# Side-chain choices in a minibinder against YtfE

The target is YtfE, an iron-sulfur cluster repair protein from Pseudomonadota; the sequence used here may represent just one domain. The site is a largely helical surface with an adjoining loop, where methionines, prolines and other nonpolar residues sit among polar and charged ones.

Target sequence: MSSPTQLLPDHHKYCDDLFVAAEDAAARADWAAATTACNHFRAQMAAHFEAEETVLFPDFEATTGMSDGPTQMMRYEHEQMRSLLEQLAQACAARDGGGYAGVAETLLMLLQQHNMKEENILYPMCDQALGSRAQAVGAQMSALLERAGA

Starting minibinder, 71 residues: MSKEELPEVGQLLGIIATEVLPEVARYREEYGKEAAIEVLKEAAREYFKENGGDPELLEKLLDYIQAVYGN

The predicted pose of the binder on its target:
């Protein structure tokens, strides 16, 4: 079973692939496929946020005593991305190709910056703070991600 | 690092990294981990210069930064 610092970057890449699939379907104006792909992408993103917010971040915050630091910044960015994910769903429902493309462009920029900060700076801090608990916490997070489907 | 020391240096690293997070993350991506480590260490020294603190604690923080990011 992988640690969070192995599991989570892999899941970022998986979500990136789902983002691309949804964007491609929307660009083709295949709204049935776009809705299905967008819902799958959103479900995986929601599971990712849940795993971090209910397992990883609380463990980091309790272990280090830091609740106003980098994990709070990531929680704030999660809320911004939740709003953009809902706007993607709304664009699909409206069959609005221009709207989808615009929201997707904004989300991509935020997501790339967000993931870069997590992968390069935050996740190594989390891994160090977890120590011997890394595999158990990773297993718990993996279970949450798996419940959202593959 | 002992379990008692980790919350203190971890909290300090959290504070410092939060201040420079976009820059240091980009720096690591563009120039590699050693360049990013030096940015974090410089930020840590400036933090202690501006806020004061135990020099021994600063030394532990610099070592922790190296341990976290130098692998």
């Amino acid at each position: 079973m992988s640690s969070p610092t192995q599991l989570l970057p892999d899941h970022h890449k998986y979500c990136d692939d789902l983002f691309v699939a949804a964007e491609d379907a929307a660009a083709r104006a295949d709204w049935a496929a776009a809705t299905t792909a967008c819902n799958h992408f959103r479900a995986q993103m929601a599971a990712h946020f849940e795993a971090e917010e209910t397992v990883l971040f609380p463990d980091f915050e309790a272990t280090t005593g830091m609740s106003d630091g980098p994990t709070q910044m990531m929680r704030y960015e999660h809320e911004q991305m939740r709003s953009l994910l809902e706007q993607l769903a709304q664009a699909c429902a409206a069959r609005d190709g221009g709207g989808y493309a615009g929201v997707a462009e904004t989300l991509l920029m935020l997501l790339q910056q967000h993931n870069m900060k997590e992968e390069n700076i935050l996740y190594p801090m989390c891994d160090q703070a977890l120590g011997s608990r890394a595999q158990a916490v990773g297993a718990q997070m993996s279970a949450l991600l798996e419940r959202a489907g593959a | 690092m002992s379990k008692e020391e980790l919350p203190e240096v971890g909290q300090l690293l959290g504070i410092i990294a939060t201040e420079v997070l976009p820059e240091v993350a980009r720096y690591r991506e563009e120039y590699g981990k050693e360049a990013a480590i030096e940015v974090l260490k410089e930020a840590a020294r400036e933090y202690f210069k501006e806020n004061g603190g135990d020099p021994e604690l600063l030394e532990k923080l610099l070592d922790y930064i190296q341990a976290v990011y130098g692998n």

All the structures and binding effects described here come from a structure prediction model, and none was measured in a laboratory. Each design makes one substitution in the current lead, meaning the best design so far, and is compared with it. The starting sequence is the initial lead.

## Where helices 1 and 3 meet the target

Tyr64→Val changes a residue in binder helix 3 that rests against the target's Gln128. Predicted affinity falls. The model cannot place this variant with confidence, so its contacts are unknown, but a short, branched valine may lack the reach of tyrosine.

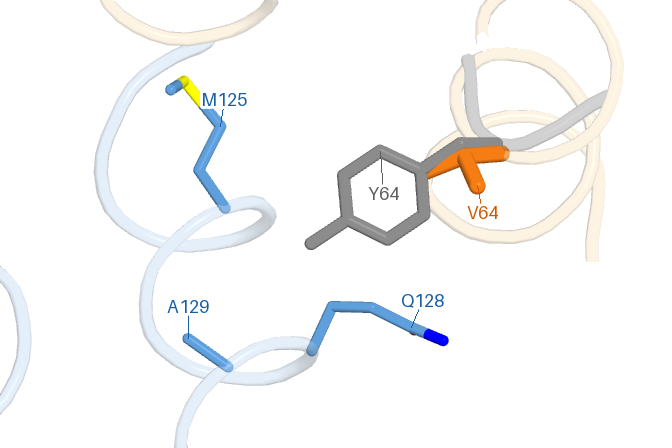
Tyr64→Val overlaid on the lead's pose, with the old side chain in gray, the new one in orange, and target Met125, Gln128 and Ala129 in blue. Dashes in these pictures mark polar contacts in a single prediction; some don't hold up in repeat predictions, and the text doesn't count them.

On binder helix 1, Leu21→Phe replaces a leucine lying against target Met73, Lys117 and Ile121. The modelled interaction gets weaker, and no reliable pose emerges. Both side chains are hydrophobic, so shape is the likely issue: a flat, rigid ring may not settle where a branched leucine does.

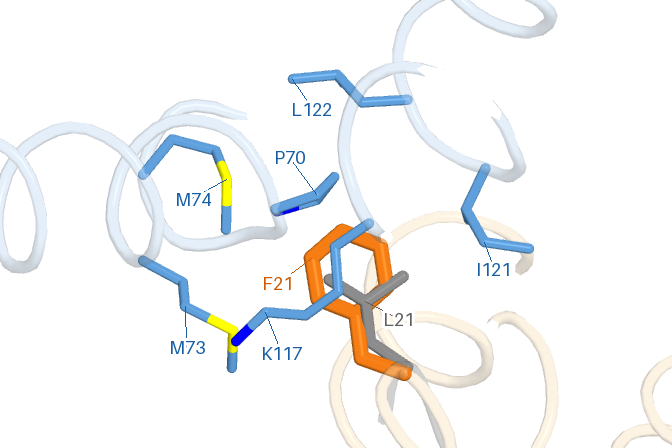
Leu21→Phe among target Pro70, Met73, Met74, Lys117, Ile121 and Leu122.

Ala17→Glu alters a helix 1 residue that only grazes target Ile121 and Met125. Predicted binding is sharply reduced, with no dependable placement of the binder. A plausible cause is that the carboxylate must shed water beside two nonpolar side chains that offer nothing in return.

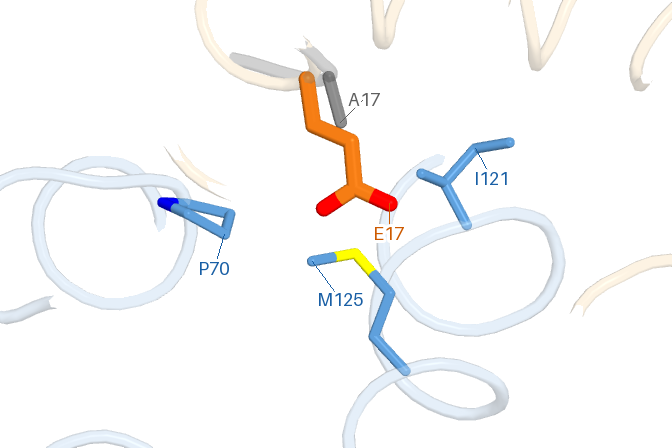
Ala17→Glu superimposed on the lead's pose, near target Pro70, Ile121 and Met125.

Tyr64→Phe removes only the hydroxyl from the binder residue that leans on target Gln128. This is predicted to be deleterious, and the bound arrangement is uncertain. Since neither valine nor phenylalanine stands in for tyrosine, reach alone cannot be the explanation. The hydroxyl may matter, although the lead shows no hydrogen bond from it to the target.

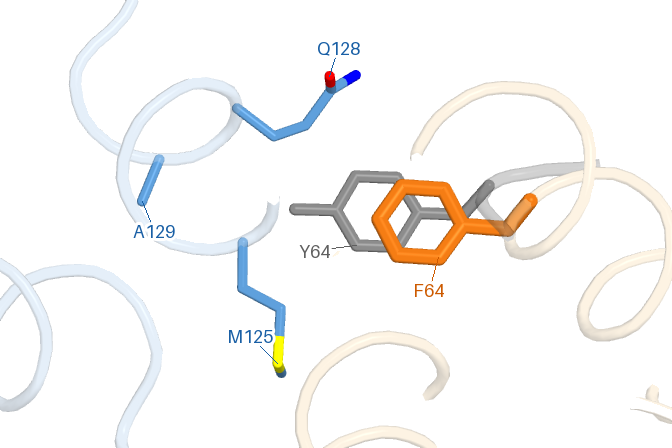
Tyr64→Phe beside target Met125, Gln128 and Ala129.

Gly10→His adds a side chain early in helix 1, where the binder's glycine makes only glancing contact with target Thr64. Predicted binding is essentially unchanged, and the substitution is not kept. The histidine does lie against Thr64, but this contact apparently adds little, perhaps only enough to offset partly covering a polar ring.

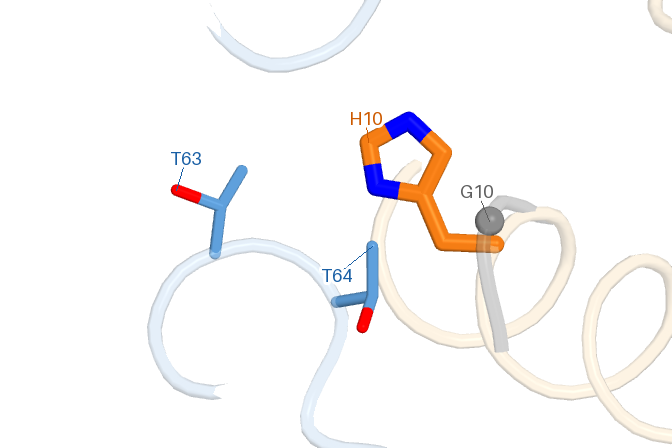
Gly10→His next to target Thr63 and Thr64.

## Around the target's Ile121, Pro124 and Met125

Tyr69→Ser changes a helix 3 residue with two roles: it hydrogen bonds to the backbone of target Ile121, and it covers both Ile121 and Pro124. Predicted affinity falls, and the model finds no convincing pose. Serine retains a hydroxyl, but probably holds it too close to the binder's backbone to make the same bond, and it has no ring for packing.

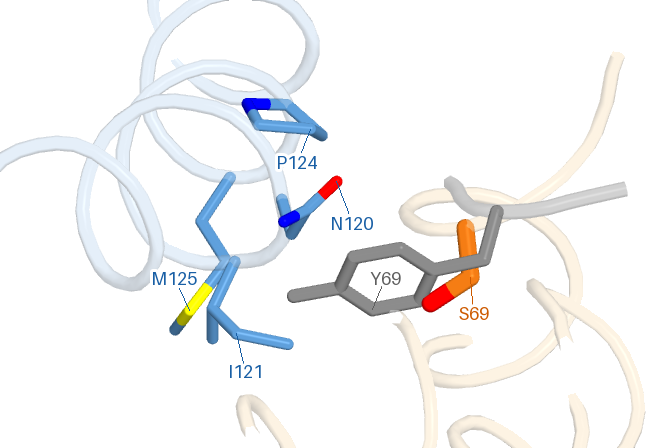
Tyr69→Ser with target Asn120, Ile121, Pro124 and Met125.

Gly14→Gln sits where binder helix 1 brushes past target Met66, Gly69, Pro70 and Met125. The result is a weaker modelled interaction, without a trustworthy structure. With these neighbors already close to the glycine, there may be too little room for a long polar side chain.

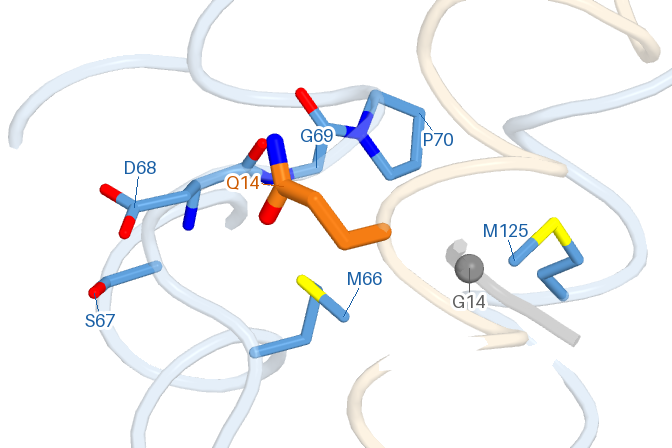
Gly14→Gln overlaid on the lead's pose, with target Met66, Ser67, Asp68, Gly69, Pro70 and Met125.

Leu13→Phe puts an aromatic ring in place of the binder leucine that contacts target Met125. Predicted binding is reduced, and the new contacts cannot be assigned. Aromatic rings often pair well with methionine, but this spot seems to suit the smaller aliphatic shape.

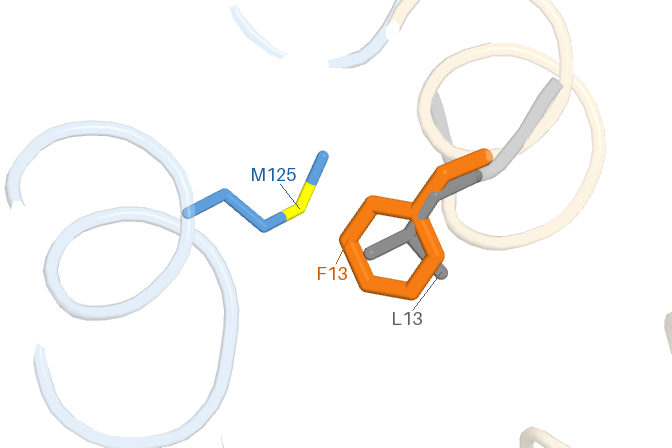
Leu13→Phe placed on the lead's pose beside target Met125.

In helix 3, Val68→Leu lengthens a binder side chain nestled against target Pro124, Met125 and Gln128. The substitution is predicted to be deleterious and leaves the pose in doubt. Valine may already fill the available space, so that an extra carbon and a different branch point disturb the fit.

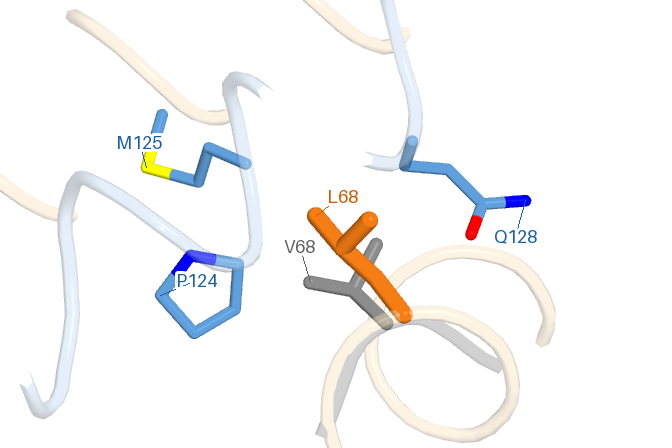
Val68→Leu superimposed on the lead's pose, facing target Pro124, Met125 and Gln128.

Tyr69→Met exchanges the binder's ring over target Ile121 and Pro124 for a flexible, sulfur-containing chain. The modelled interaction gets weaker, with no well-defined complex. Methionine cannot donate tyrosine's hydrogen bond to the Ile121 backbone, which suggests that hydrophobic bulk is insufficient here.

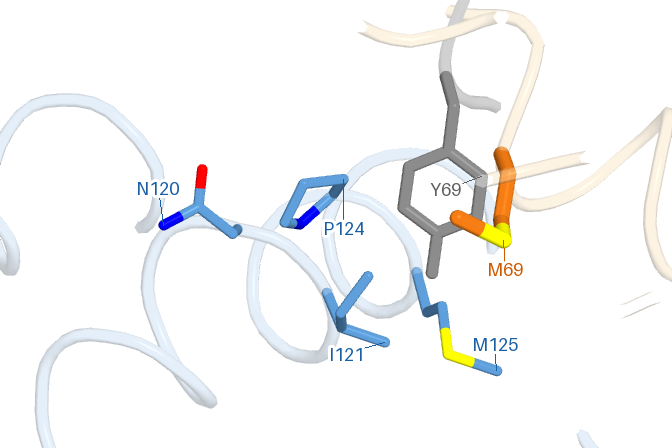
Tyr69→Met near target Asn120, Ile121, Pro124 and Met125.

Leu13→Lys brings a positive charge to the binder position that meets target Met125. Predicted affinity falls, and the binder's placement is unreliable. Lysine's slender chain and charged tip probably cover methionine less well. Together with the phenylalanine result, this points to a preference for both leucine's shape and its nonpolar character.

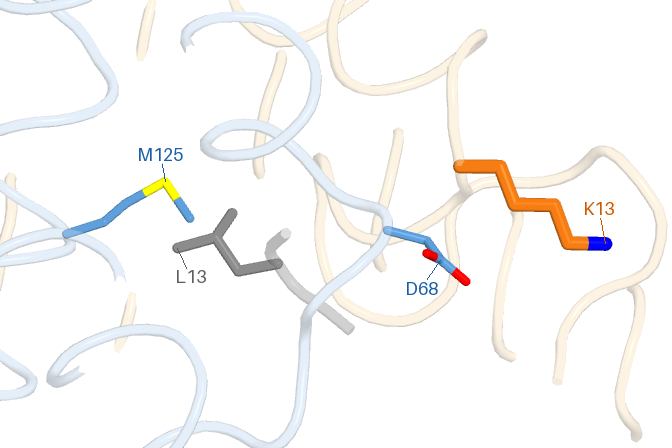
Lys13 from Leu13→Lys, overlaid on the lead's pose with target Asp68 and Met125.

Tyr69→His offers a different aromatic hydrogen bond donor where the binder's tyrosine engages target Ile121 and Pro124. Predicted binding is reduced, again without a secure pose. Histidine is shorter and may be unable to pack and reach the backbone at once. All three replacements suggest that tyrosine's length, ring and hydroxyl work together. The starting sequence remains the current lead.

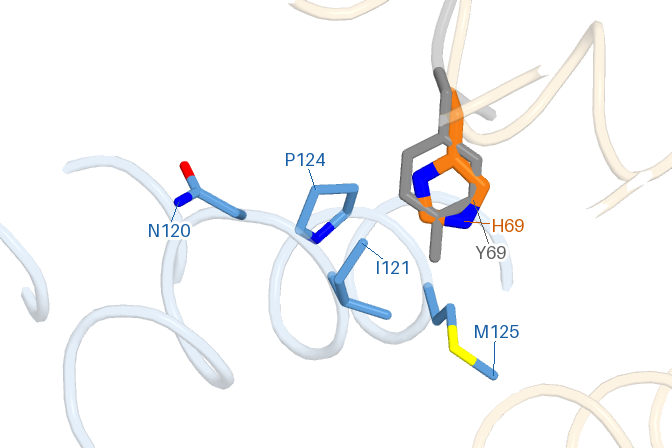
Tyr69→His alongside target Asn120, Ile121, Pro124 and Met125.

## Along the face of helix 1

Ala25→Leu enlarges a binder residue that sits against target Met116 and Lys117. Predicted affinity rises substantially, and this design becomes the current lead.

Leu25 now rests on target Asn120, and the whole binder shifts. Binder Leu6 and Pro7 pick up contacts with target Met66 and Gly65, respectively, while binder Ala17 settles onto target Ile121. In exchange, binder Leu21 leaves target Met73, binder Val24 leaves target Ile121, and binder Arg28 loses its hydrogen bond to the backbone of target Asn120. The benefit may therefore come from reseating the helix so that its other end meets the target's loop, as much as from the leucine's own contact.

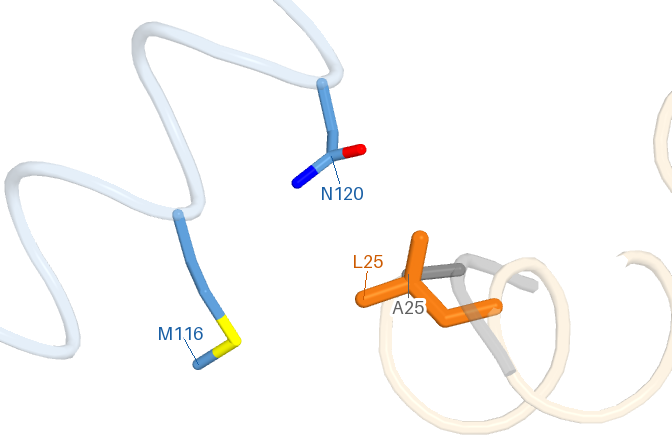
Ala25→Leu near target Met116 and Asn120, with the previous binder superimposed on the new pose.

With Leu25 in place, Thr18→Asp changes a binder residue that lightly touches target Lys117 and Ile121. The modelled interaction gets much weaker, even though Asp18 forms a salt bridge with Lys117. The contacts alone do not explain this. Possibly the ion pair fails to repay the cost of desolvating a carboxylate near Ile121, and aspartate is also a poor helix former.

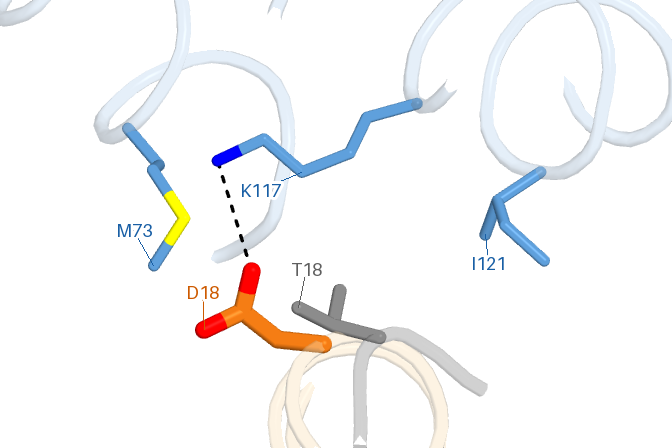
Thr18→Asp with target Met73, Lys117 and Ile121.

Gly10→Val is also made in the Leu25 lead, where the binder's glycine skims target Met66, Pro70 and Met125. Predicted binding is greatly improved, and the current lead now carries both Val10 and Leu25.

The valine fits among target Phe60, Thr64, Met66, Pro70 and Met125. Nearby, binder Gln11 gains a contact with target Met66 as binder Leu6 loses its own. A compact hydrophobic side chain probably fills a mostly nonpolar hollow that glycine leaves empty. The larger, more polar histidine makes little difference at this position, but it is tested before the pose shift, so the two substitutions are not strictly comparable.

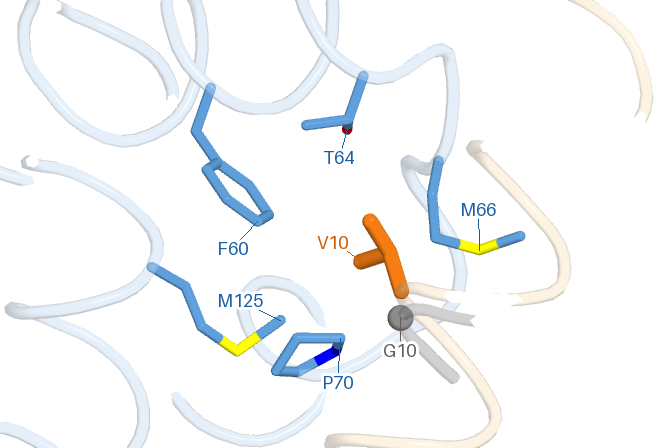
Gly10→Val among target Phe60, Thr64, Met66, Pro70 and Met125.

Ala17→Ile adds nonpolar bulk where the current lead's alanine lies against target Ile121. It is predicted to be deleterious and is not carried forward. Ile17 still contacts Ile121, but binder Leu21 loses target Lys117. Binder Tyr69 gives up both its packing and its hydrogen bond with target Ile121, bonding instead to the backbone of target Asn120. The larger residue seems to displace neighboring contacts, and crowding could contribute to the glutamate result as well.

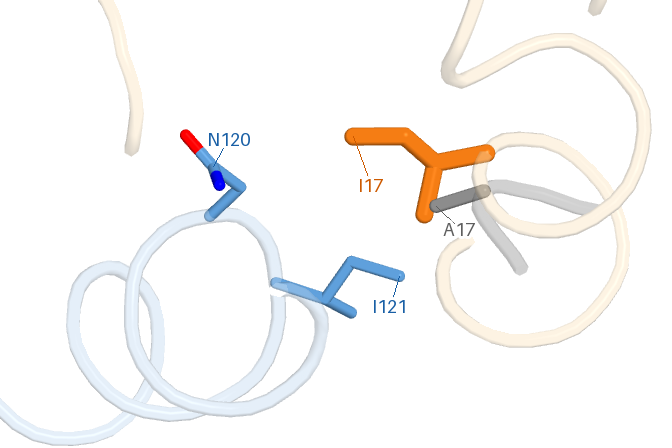
Ala17→Ile beside target Asn120 and Ile121.

## The interface as a whole

The best design overall is Gly10→Val/Ala25→Leu, with a confidently modelled interface and predicted binding far better than that of the starting sequence.

Final sequence: MSKEELPEVVQLLGIIATEVLPEVLRYREEYGKEAAIEVLKEAAREYFKENGGDPELLEKLLDYIQAVYGN

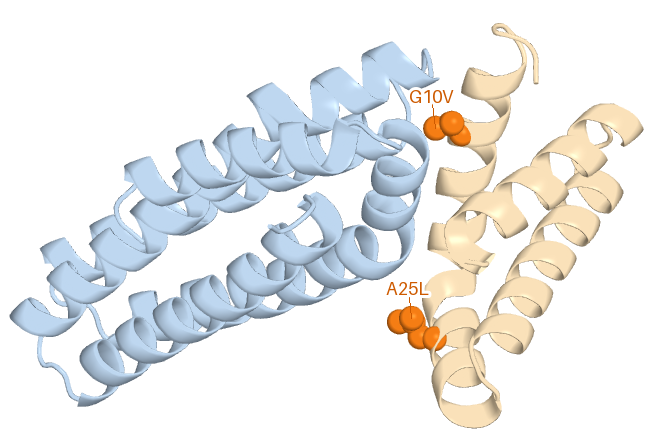
The final complex, with YtfE in pale blue, the binder in pale orange, and the Gly10→Val/Ala25→Leu side chains as orange spheres.

The predictions favor a largely aliphatic face on binder helix 1, sized to each spot on the target. Val10 occupies the hollow by target Phe60, Met66 and Pro70, Leu13 covers target Met125, and a small Ala17 sits on target Ile121. Further along, Leu21 spans target Met116, Lys117 and Ile121, while Leu25 meets target Asn120, which also hydrogen bonds with binder Arg28. At the other end, binder Pro7 and Gln11 contact the target's loop.

On binder helix 3, the predictions favor valine at 68 and tyrosine at 69, the latter combining ring packing with a hydrogen bond to the target's backbone. Tyrosine is also preferred at binder position 64, at least in the starting pose, although it is not a main contact in the final one.

They disfavor charge at binder positions 13, 17 and 18, even where a salt bridge can form, as well as phenylalanine at 13 or 21 and extra bulk at 14, 17 or 68. Added hydrophobic volume helps predicted binding at 10 and 25, where the target appears able to accommodate it.